# Designing a minibinder for a greasy helical groove on phytoene synthase

How do you hold on to a surface that is mostly grease, but edged with charge? That is the problem here. The target is phytoene synthase from Pelagibacter sp., an enzyme that makes phytoene, the precursor of carotenoids. The chosen site is built largely from helices. Its middle is lined with leucine, isoleucine, methionine and phenylalanine, which favour nonpolar partners. Around them sit lysines, a glutamate, tyrosines and exposed backbone groups, which can reward a well-placed charge or hydrogen bond. A binder must satisfy both kinds of neighbour at once.

A structure prediction model computed every structure and outcome below; none was measured.

Target sequence: MAKILKVKEKYSLIGAINLGVAMQLTNIARDVIEDKKNKRFYINHDFNSIKKNIQMADKFYLYSLYSIRNIPIGFRFSILVARRIYRQIGYEILKEKNIHNYNKAGKIYVSKIKKCFQTFFSLIDFVQILCTKTKRQKNSNLYSIIKKKINLYERI

The binder is a 73-residue minibinder. Its first and last helices, with the loops beside them, supply most of the contacts.

Starting binder sequence: SKEMNEAMEVIMRAVDGNVTYKEVKKAARRLIKSMKFKSKKFKKKLEKMVKTMGPKKLPLMLAILVIMANMQQ

Folding the sequences together gives this model.
């Protein structure tokens, strides 16, 4: 067995996988119309499906947070910023409230001002994960979802 | 993309310890080549980092590259 990783490094990888899955689920929820134009049908073109996809992404964003403390400090802040900005995309989508508004909105994005706020909140995250003891990760349901994720990345 | 799918599969195998250093390095080089960068200098820096990075850090670097690739969508 070609083992090159220690426990700390494995937790970093699991956190990065969770974040990657969350970001892809967010992209799927954001780009239903664009994917349909390219004959890609990951979720139904209705607001309940979009909302459920964002809710699933939020679980992965949550699971990624504490594992990020194991990432080398030089990348850690940037990854926390990326996490918050991408998570905010989901909340911007939910503000459309129905499929009619979603279809009219065009490509949903996070404003420059909101990116600034999310960047400042990422400083709080950075401090919080330094000051908080590592909690045991919930990986039973997550492991099942990760095993299926290869199909989700076919979109990319 | 094909490179993204390969990278994710390699990372998942790395978590289970079912991957070699050579496989991880190959996946990282292929992913960087498939990505679009505004700065050629930054791309070359990443390629150099992957070329010289040790077996303990390289799987995490691949995972970071996957995160960067997701942001390009």
């Amino acid at each position: 067995m070609a083992k090159i990783l220690k426990v700390k490094e494995k937790y970093s990888l699991i956190g990065a996988i969770n974040l990657g899955v969350a970001m892809q689920l967010t992209n799927i929820a954001r780009d239903v119309i664009e994917d349909k134009k390219n004959k890609r049908f990951y979720i139904n073109h209705d607001f309940n499906s979009i909302k459920k996809n964002i809710q699933m992404a939020d679980k992965f964003y949550l699971y990624s947070l504490y594992s990020i403390r194991n990432i080398p400090i030089g990348f850690r802040f940037s990854i926390l910023v990326a996490r918050r900005i991408y998570r905010q995309i989901g909340y911007e989508i939910l503000k459309e409230k129905n499929i009619h508004n979603y279809n009219k909105a065009g490509k949903i994005y996070v404003s420059k001002i909101k990116k600034c706020f999310q960047t400042f909140f990422s400083l709080i995250d950075f401090v919080q994960i330094l000051c908080t003891k590592t909690k045991r990760q919930k990986n039973s349901n997550l492991y099942s979802i990760i095993k299926k994720k290869i199909n989700l990345y076919e979109r990319i | 993309s094909k490179e993204m799918n390969e990278a994710m599969e390699v990372i998942m195998r790395a978590v289970d310890g079912n991957v070699t250093y050579k496989e991880v390095k190959k996946a990282a080089r292929r992913l960087i080549k498939s990505m679009k960068f505004k700065s050629k200098k930054f791309k070359k820096k990443l390629e150099k980092m992957v070329k010289t990075m040790g077996p303990k850090k390289l799987p995490l670097m691949l995972a970071i590259l996957v995160i960067m690739a997701n942001m390009q969508q």

Each design changes the running best, and its mutations are kept only if the result is predicted to be better.

## 1. Gly17Asp

Binder residue 17 sits in the loop after the first helix. As glycine it has no side chain to offer, and it only grazes the target's Met1, Ala2 and Lys3. Does Gly17Asp strengthen or weaken the predicted complex with the target?

It strengthens it, by prediction, and Asp17 joins the running best. The new side chain lies against target Lys3 and forms a salt bridge with target Lys10. The likely reason is charge: an acid now faces a basic patch.

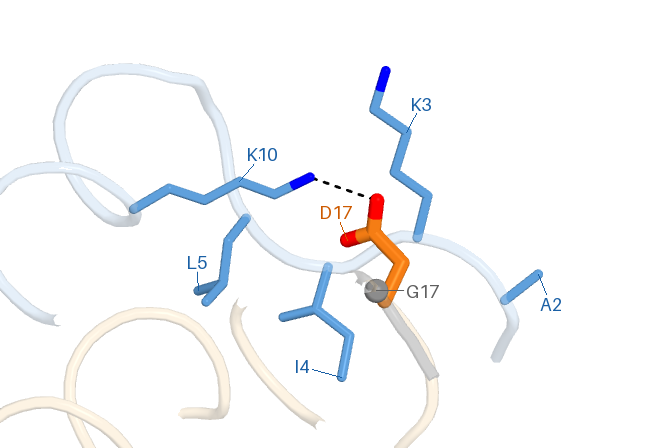
Close-up of Gly17Asp beside target residues Lys3 and Lys10, with the old side chain in gray, the new one in orange and the target's residues in blue. Each close-up shows one of several predicted models, with close polar atoms joined by dashes; the text goes by what most predictions agree on, which may be fewer bonds.

## 2. Asp17Trp

Stay at that loop position. Asp17 now touches target Lys3 and pairs with target Lys10. How would you classify the effect of Asp17Trp on predicted interface affinity: enhancing, neutral or detrimental?

Detrimental, according to the model, so Asp17 stays. Trp17 packs against target Lys3 and Leu5, but the salt bridge to Lys10 is gone. Tryptophan brings a large surface and no negative charge, and the lost charge pairing probably costs more than the added packing returns.

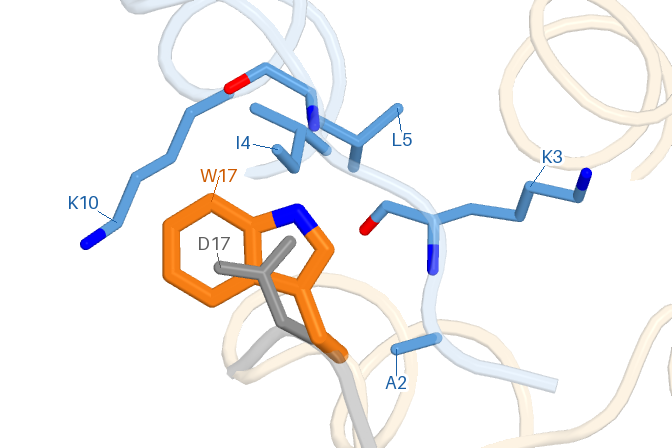
Close-up of Asp17Trp, with target residues Lys3, Leu5 and Lys10 among those drawn.

## 3. Val15Phe, Met71Val and Gln73Glu

Three mutations arrive together. Val15, in the first helix, packs on target Leu13, Ile14 and Tyr143, while its backbone hydrogen-bonds to Lys10. Met71, in the last helix, packs on target Met23, Ala82 and Tyr86. Gln73, at the tail, packs on target Asn27 and makes a backbone hydrogen bond to Arg30. What happens to predicted affinity when all three change?

It falls, so the running best is unchanged. Phe15 keeps its backbone bond and packs on Lys10 and Ile14, but no longer on Leu13 or Tyr143. Val71 and Glu73 make only glancing contact. Valine's shorter side chain probably fills less of the space at Met23, though the trio can't tell us which mutation does the damage.

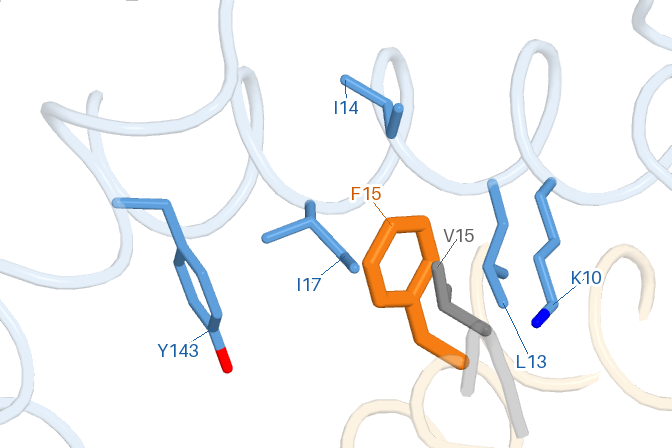
Close-up of Val15Phe, with target residues Lys10, Leu13, Ile14 and Tyr143 among those drawn.

## 4. Ile11Ala

Binder Ile11, in the first helix, packs on target Leu13 and Ile17. Alanine is much smaller. How does Ile11Ala look for binding, as the model sees it?

Promising: binding is predicted to improve, and Ala11 is carried forward. Ala11 still packs on Ile17 but gives up Leu13. Meanwhile, binder Leu60 gains target Ser12 and Ile71 while losing Pro72, and binder Ala63 gains target Ala16. Perhaps the smaller residue lets the last helix settle closer. This mutation acts alone, so the gain belongs to it, even though its own contacts shrink.

## 5. Leu60Val

Binder Leu60 sits in the last helix, against target Ser12 and Ile71. What verdict would you give Leu60Val for binding the target?

Neutral: predicted binding is flat, and leucine stays. Val60 holds on to Ser12 and exchanges Ile71 for Leu13. Both side chains are nonpolar and fairly similar in size, which probably explains why one serves about as well as the other.

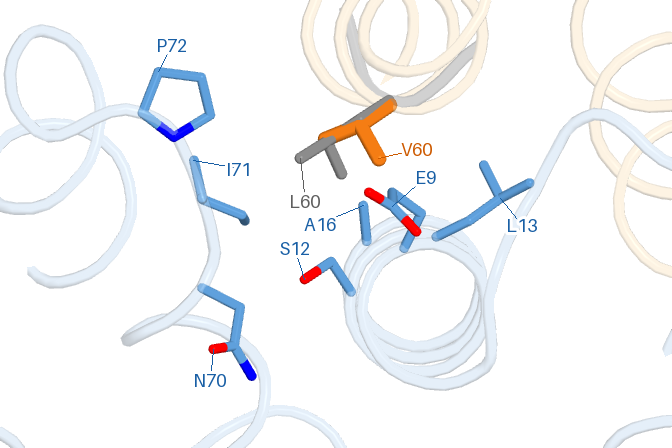
Close-up of Leu60Val, with target residues Ser12, Leu13 and Ile71 among those drawn.

## 6. Pro59Gln and Ala63Lys

Both positions are in the last helix. Pro59 packs on target Leu5 and Leu13, and Ala63 packs on target Ala16. Does swapping in a polar glutamine and a charged lysine strengthen or weaken the predicted complex?

It weakens it severely in the model, and both mutations are dropped. The prediction no longer places the binder at this site with any confidence, so there are no new contacts worth reading. A plausible reason is that polar and charged groups are poor company for leucine and alanine. The two changes come as a pair, so neither can be blamed alone.

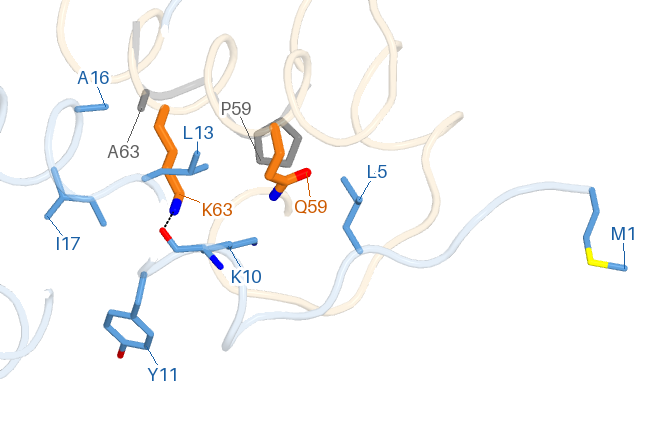
Close-up of Ala63Lys and Pro59Gln, with target residues Leu5, Leu13 and Ala16 among those drawn.

## 7. Leu46Ile

Binder Leu46 lies in the third helix and has no lasting contact with the target. Is Leu46Ile enhancing, neutral or detrimental to predicted affinity?

Neutral, by prediction, and leucine remains. Ile46 makes no lasting contact either, although binder Leu60 picks up target Pro72. Leucine and isoleucine have the same atoms in a different arrangement, so little change at a position off the interface is unsurprising.

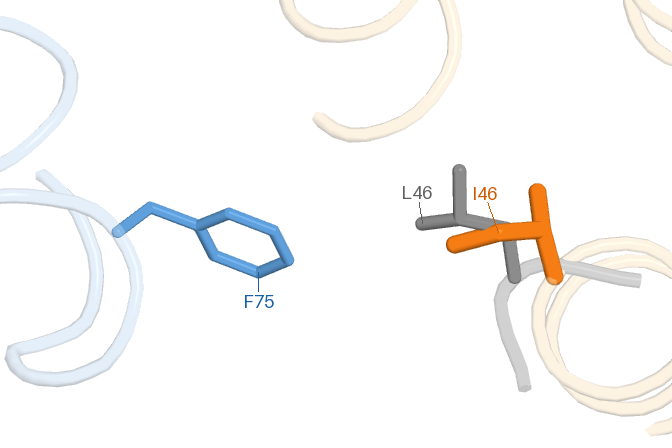
Close-up of Leu46Ile with target residue Phe75.

## 8. Met49Glu, Pro55Leu and Lys56Thr

Met49, in the third helix, packs on target Phe75. Pro55, in the loop before the last helix, brushes target Ile4 and Leu5. Its neighbour Lys56 brushes those two and Glu9. What happens to predicted affinity when all three mutate?

It holds steady, and the running best stands. Glu49 loses Phe75, as one might expect of a charged side chain beside an aromatic ring. Leu55 packs more firmly on Ile4, Thr56 grazes the same residues as before, and binder Asp17 gains a hydrogen bond to the backbone of Ile4. Losses and gains may cancel, but the combination can't prove it.

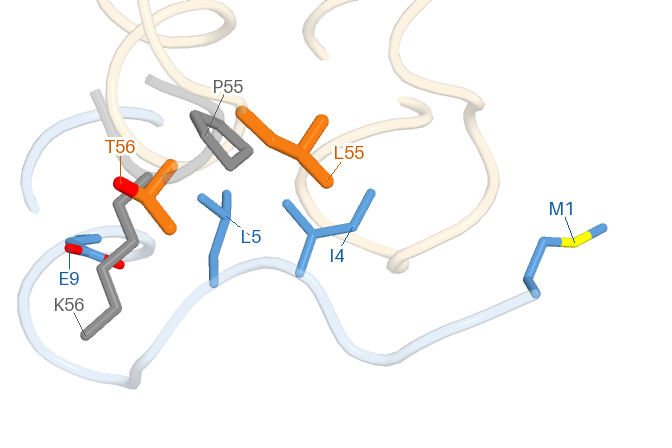
Close-up of Lys56Thr and Pro55Leu, with target residues Ile4, Leu5 and Glu9 among those drawn.

## 9. Met4Ile and Leu60Lys

Met4, near the start of the first helix, packs on target Ile156. Leu60 again rests on target Ser12 and Ile71. How does the pair Met4Ile and Leu60Lys look for predicted binding?

Poor: binding is expected to deteriorate, so neither is kept. Ile4 moves to target Gln24, and Lys60 merely skims Ser12, Leu13 and Asn70. There are gains elsewhere, including a hydrogen bond from binder Asn5 to Gln24, yet they don't rescue the design. Lysine's charge probably suits this nonpolar spot badly, but Met4Ile may share the blame.

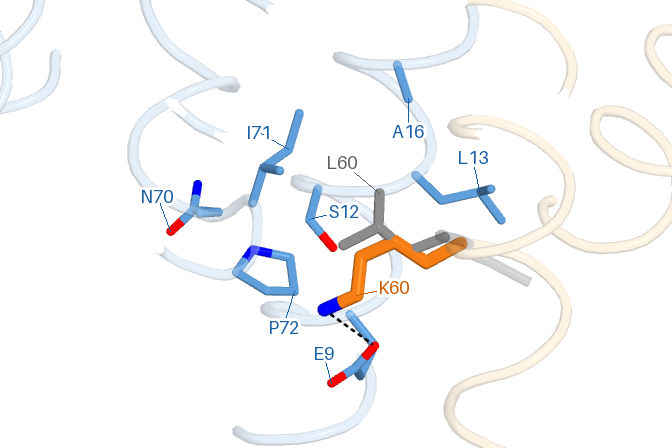
Close-up of Leu60Lys, with target residues Ser12, Leu13, Asn70 and Ile71 among those drawn.

## 10. Leu60Arg

Now a single charged substitution at the same place, where leucine packs on target Ser12 and Ile71. What verdict would you give Leu60Arg?

Unfavourable; predicted binding goes down, and leucine stays. Arg60 does find partners: its side chain hydrogen-bonds to the backbone of target Asn70 and packs on Pro72. Even so, it gives up Ser12 and Ile71. Nothing else is mutated, so the loss is Arg60's, and a likely reason is the cost of putting charge where a nonpolar group sat.

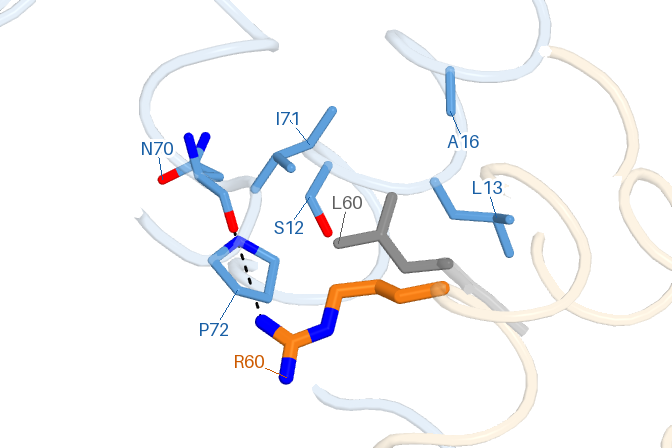
Close-up of Leu60Arg, with target residues Ser12, Asn70, Ile71 and Pro72 among those drawn.

## 11. Ser1Arg, Ala11Val and Asn70Val

Ser1, at the binder's start, just reaches target Ile156. Ala11 packs on target Ile17. Asn70, near the end of the last helix, does more: its side chain hydrogen-bonds to the backbone of Gly20 and packs on Met23, while its own backbone bonds to Asn27 and Tyr86. Do the three mutations strengthen or weaken the predicted complex?

They weaken it in the model, and none is kept. Arg1 lies near target Arg40 and Arg155, like charge facing like. Val11 still packs on Ile17. Val70 keeps Met23 and the backbone bond to Asn27, but loses the bonds to Gly20 and Tyr86. Valine's side chain cannot hydrogen-bond, a probable handicap here, though the three effects remain tangled.

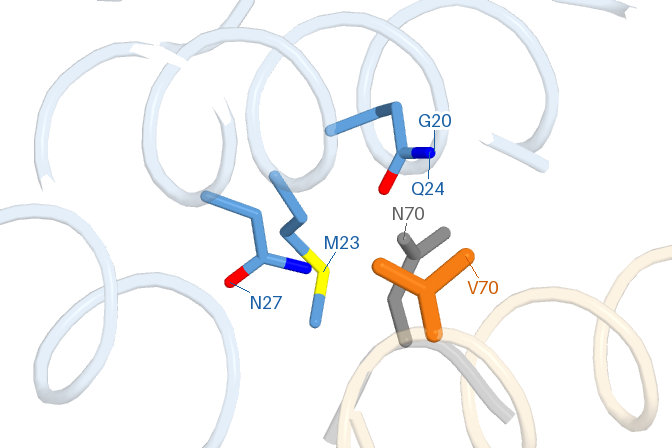
Close-up of Asn70Val beside target residues Gly20, Met23, Gln24 and Asn27.

## 12. Lys2Arg and Val19Glu

Lys2, in the first helix, has no lasting contact with the target. Val19, in the loop that follows, only grazes target Met1. How would you classify this pair's effect on predicted affinity?

Neutral, as far as the model can tell, and the running best stays put. Arg2 still has no steady partner, and Glu19 still only grazes Met1. Changes at the margin of an interface probably have little to act on.

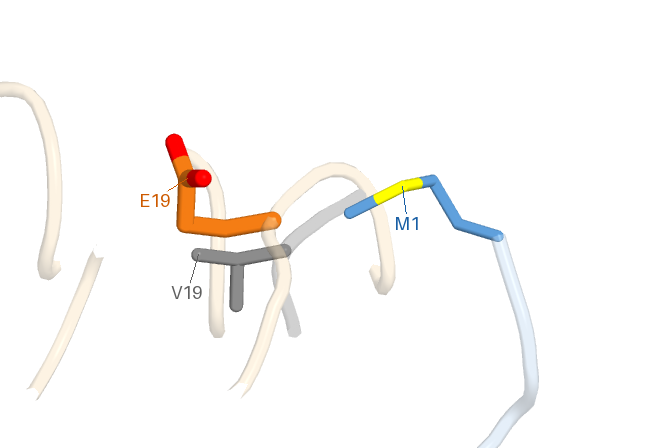
Close-up of Val19Glu with target residue Met1.

## 13. Asn5Trp, Ala11Met and Ala14Ile

All three lie in the first helix, and all three become larger and greasier. Asn5 lightly touches target Tyr153 and Ile156, Ala11 packs on Ile17, and Ala14 lightly touches Leu5 and Leu13. What happens to predicted affinity?

It falls, and the smaller residues stay. This is a surprise if you count only the new contacts: Trp5 packs on target Gln24, Ile146, Lys149 and Tyr153, Met11 on Leu13, Ala16 and Ile17, and Ile14 on Leu5 and Leu13. But binder Leu60 loses Ser12 and Ile71. Perhaps the added bulk in the first helix pushes the last helix out of place; which residue matters most is unresolved.

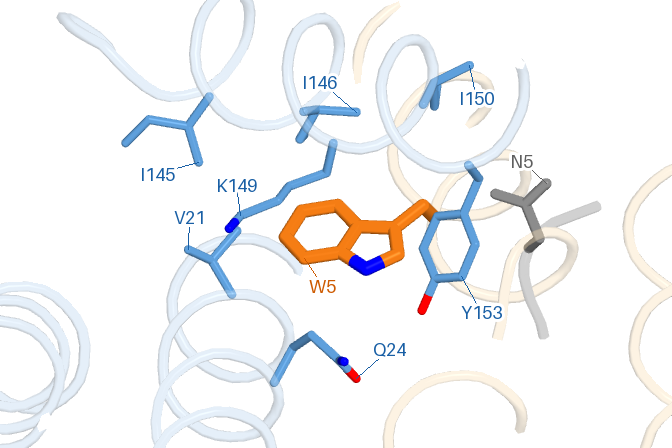
Close-up of Asn5Trp, with target residues Gln24, Ile146, Lys149 and Tyr153 among those drawn.

## 14. Asn5Gly, Pro55Ala and Asn70Gln

Asn5 lightly touches target Tyr153 and Ile156, and Pro55 lightly touches Ile4 and Leu5. Asn70 has its side-chain bond to the backbone of Gly20, its packing on Met23, and its backbone bonds to Asn27 and Tyr86. How does this trio look for predicted binding?

Promising: binding is predicted to improve, and all three join the running best. Gly5 forms a backbone-to-backbone hydrogen bond with Ile156. Ala55 touches what proline touched. Gln70 keeps the bond to Gly20's backbone and now packs on Gly20 as well as Met23, though only its backbone bond to Tyr86 remains. Glutamine is a longer amide, which may explain the extra packing, but the credit is shared three ways.

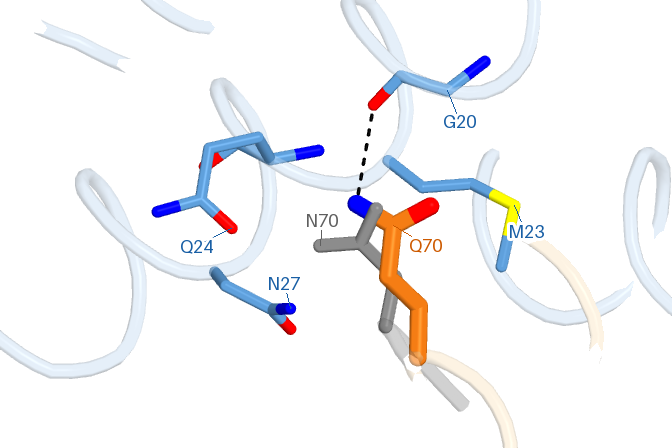
Close-up of Asn70Gln beside target residues Gly20, Met23, Gln24 and Asn27.

## 15. Asp16Asn, Asn18Gln and Pro59Tyr

Asp16, late in the first helix, hydrogen-bonds to target Tyr143 and forms a salt bridge with Lys147. Asn18, in the loop, grazes Met1. Pro59 packs on Leu5 and Leu13. What verdict would you give the three mutations together?

Unfavourable, and by a wide margin: predicted binding drops sharply, and all three are discarded. Asn16 has no charge to pair with Lys147 and only brushes Tyr143. Gln18 loses its faint contact, and Tyr59 barely meets Leu13. The missing salt bridge is a reasonable suspect, as is the weakened packing at 59, but the trio doesn't separate them.

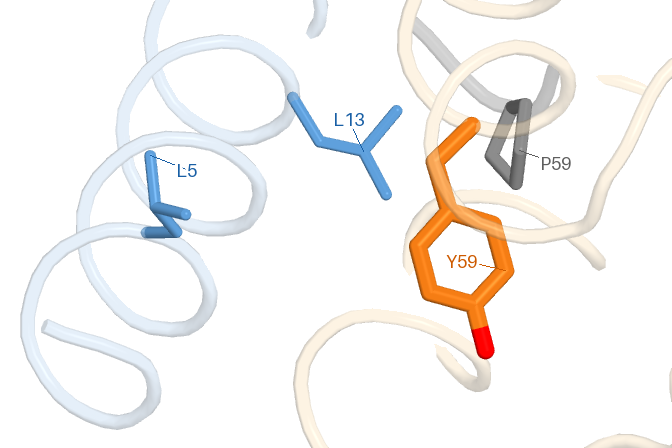
Close-up of Pro59Tyr beside target residues Leu5 and Leu13.

## 16. Val15Ala and Lys56Ser

Val15 packs on target Leu13, Ile14 and Tyr143, with a backbone hydrogen bond to Lys10. Lys56 now forms a salt bridge with target Glu9. Does trimming both side chains strengthen or weaken the predicted complex?

It does neither, by prediction, and the running best is unchanged. Ala15 keeps only Leu13, and Ser56 merely grazes Ile4, Leu5 and Glu9. On paper that is a clear loss of contacts, and the contacts don't explain why the outcome is flat.

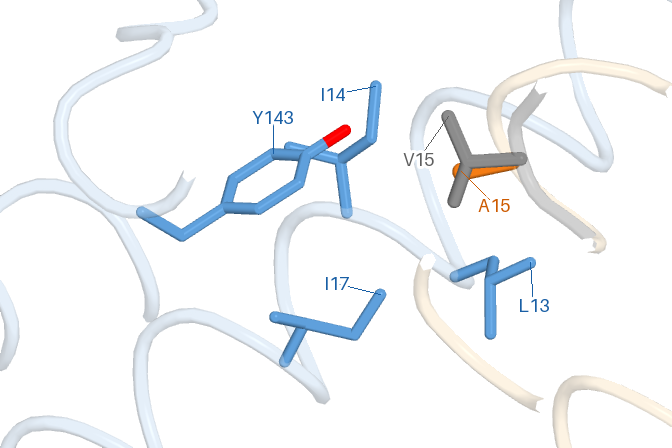
Close-up of Val15Ala beside target residues Leu13, Ile14, Ile17 and Tyr143.

## 17. Met12Asn and Leu60Phe

Met12, in the first helix, packs on target Ile17, Ile146, Lys147 and Ile150, with a backbone hydrogen bond to Tyr143. Leu60 packs on Ser12 and Ile71. One mutation adds polarity and the other adds an aromatic ring. Is the pair enhancing, neutral or detrimental to predicted affinity?

Enhancing, says the model, and both are carried forward. Asn12 hydrogen-bonds to target Asn141 and Ser144 and packs on Tyr143. Phe60 reaches Ser12, Ala16, Ile71, Pro72 and Phe75. The larger nonpolar ring probably covers more of this greasy patch, while asparagine finds polar partners. The two are never tested apart.

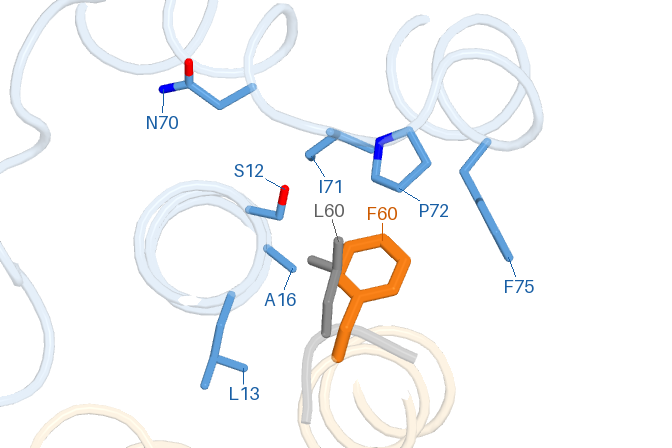
Close-up of Leu60Phe, with target residues Ser12, Ala16, Ile71, Pro72 and Phe75 among those drawn.

## 18. Met8Trp

Binder Met8, in the first helix, packs on target Ile17, Gly20, Tyr143 and Tyr153. What happens to predicted affinity when Met8Trp is introduced?

It falls, and methionine stays. Trp8 keeps Ile17, Gly20 and Tyr153 and adds Val21 and Ile156, but loses Tyr143. Around it, binder Lys2 loses its backbone bond to Glu154, Met4 loses Tyr153, and Glu9 loses its hydrogen bond to Tyr143. The likely reason is size: tryptophan seems to disturb its neighbours more than it helps.

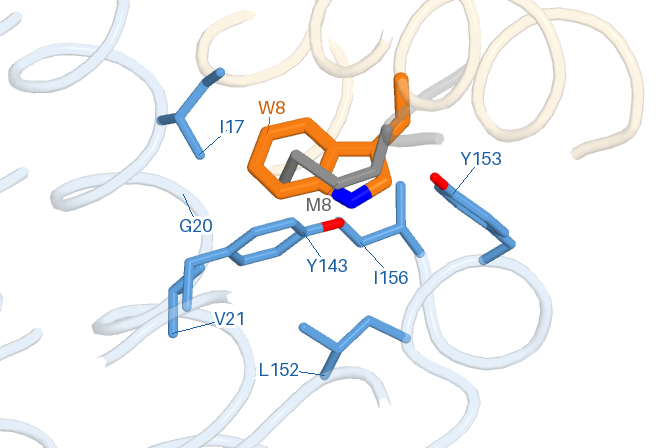
Close-up of Met8Trp, with target residues Ile17, Val21, Tyr143, Tyr153 and Ile156 among those drawn.

## 19. Ala55Tyr, Lys56His and Phe60Tyr

Ala55 packs on target Ile4. Lys56 sits near target Lys6, an unhelpful pairing of like charges. Phe60 covers Ser12, Ala16, Ile71, Pro72 and Phe75. How does this trio look for predicted binding?

Poor; binding is predicted to deteriorate, and the running best survives. Tyr55 still packs on Ile4, and the His56 side chain gains a hydrogen bond to Ile4's backbone. Tyr60, however, loses Pro72 and Phe75 while gaining Leu13. Tyrosine's polar hydroxyl may be less welcome in that nonpolar patch, though the mixture leaves this unproven.

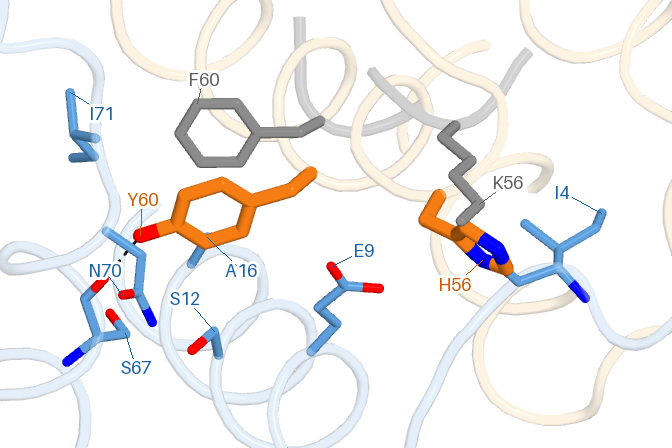
Close-up of Phe60Tyr and Lys56His, with target residues Ile4, Ser12, Ala16 and Ile71 among those drawn.

## Where does the binder end up?

The overall best is the design that adds Met12Asn and Leu60Phe to the earlier gains. It carries Asn5Gly, Ile11Ala, Met12Asn, Gly17Asp, Pro55Ala, Leu60Phe and Asn70Gln, and is predicted to bind far better than the start.

Final binder sequence: SKEMGEAMEVANRAVDDNVTYKEVKKAARRLIKSMKFKSKKFKKKLEKMVKTMGAKKLPFMLAILVIMAQMQQ

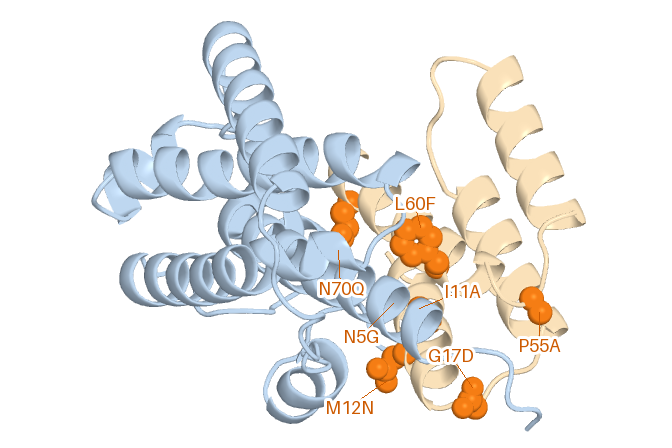
The whole final complex, with the target in pale blue, the binder in pale orange and the side chains that differ from the start as orange spheres.

## What does this target want from a binder?

First, the predictions favor a nonpolar residue at binder position 60, facing target Ser12, Ala16, Ile71, Pro72 and Phe75. Leucine and valine score alike, phenylalanine appears in a better pair, and arginine alone is worse. Lysine and tyrosine also appear in worse designs, but in company. Nearby, Ile64, Ile67 and Met71 extend the greasy contact along the last helix.

Second, they favor a negative charge at position 17, near target Lys3 and Lys10. This is the cleanest lesson, because aspartate wins alone and tryptophan then loses alone.

Third, they favor restraint in the first helix. Alanine at 11 beats isoleucine on its own, and valine and methionine there appear only in worse combinations. Tryptophan at 8 is worse alone. More contact is not automatically better binding if neighbours must move to make room.

Fourth, polar groups earn a place where they have partners. Glutamine at 70 reaches the backbone of target Gly20, and asparagine at 12 meets Asn141 and Ser144. Both come from winning combinations, so their individual shares are unknown.

What should you avoid? Be wary of replacing Pro59, since both designs that do so fare far worse, though always with other changes. Keep the acid at 16 near target Lys147 until it is tested alone. And expect little from positions 2, 19 and 46, where the mutations tried leave the prediction flat.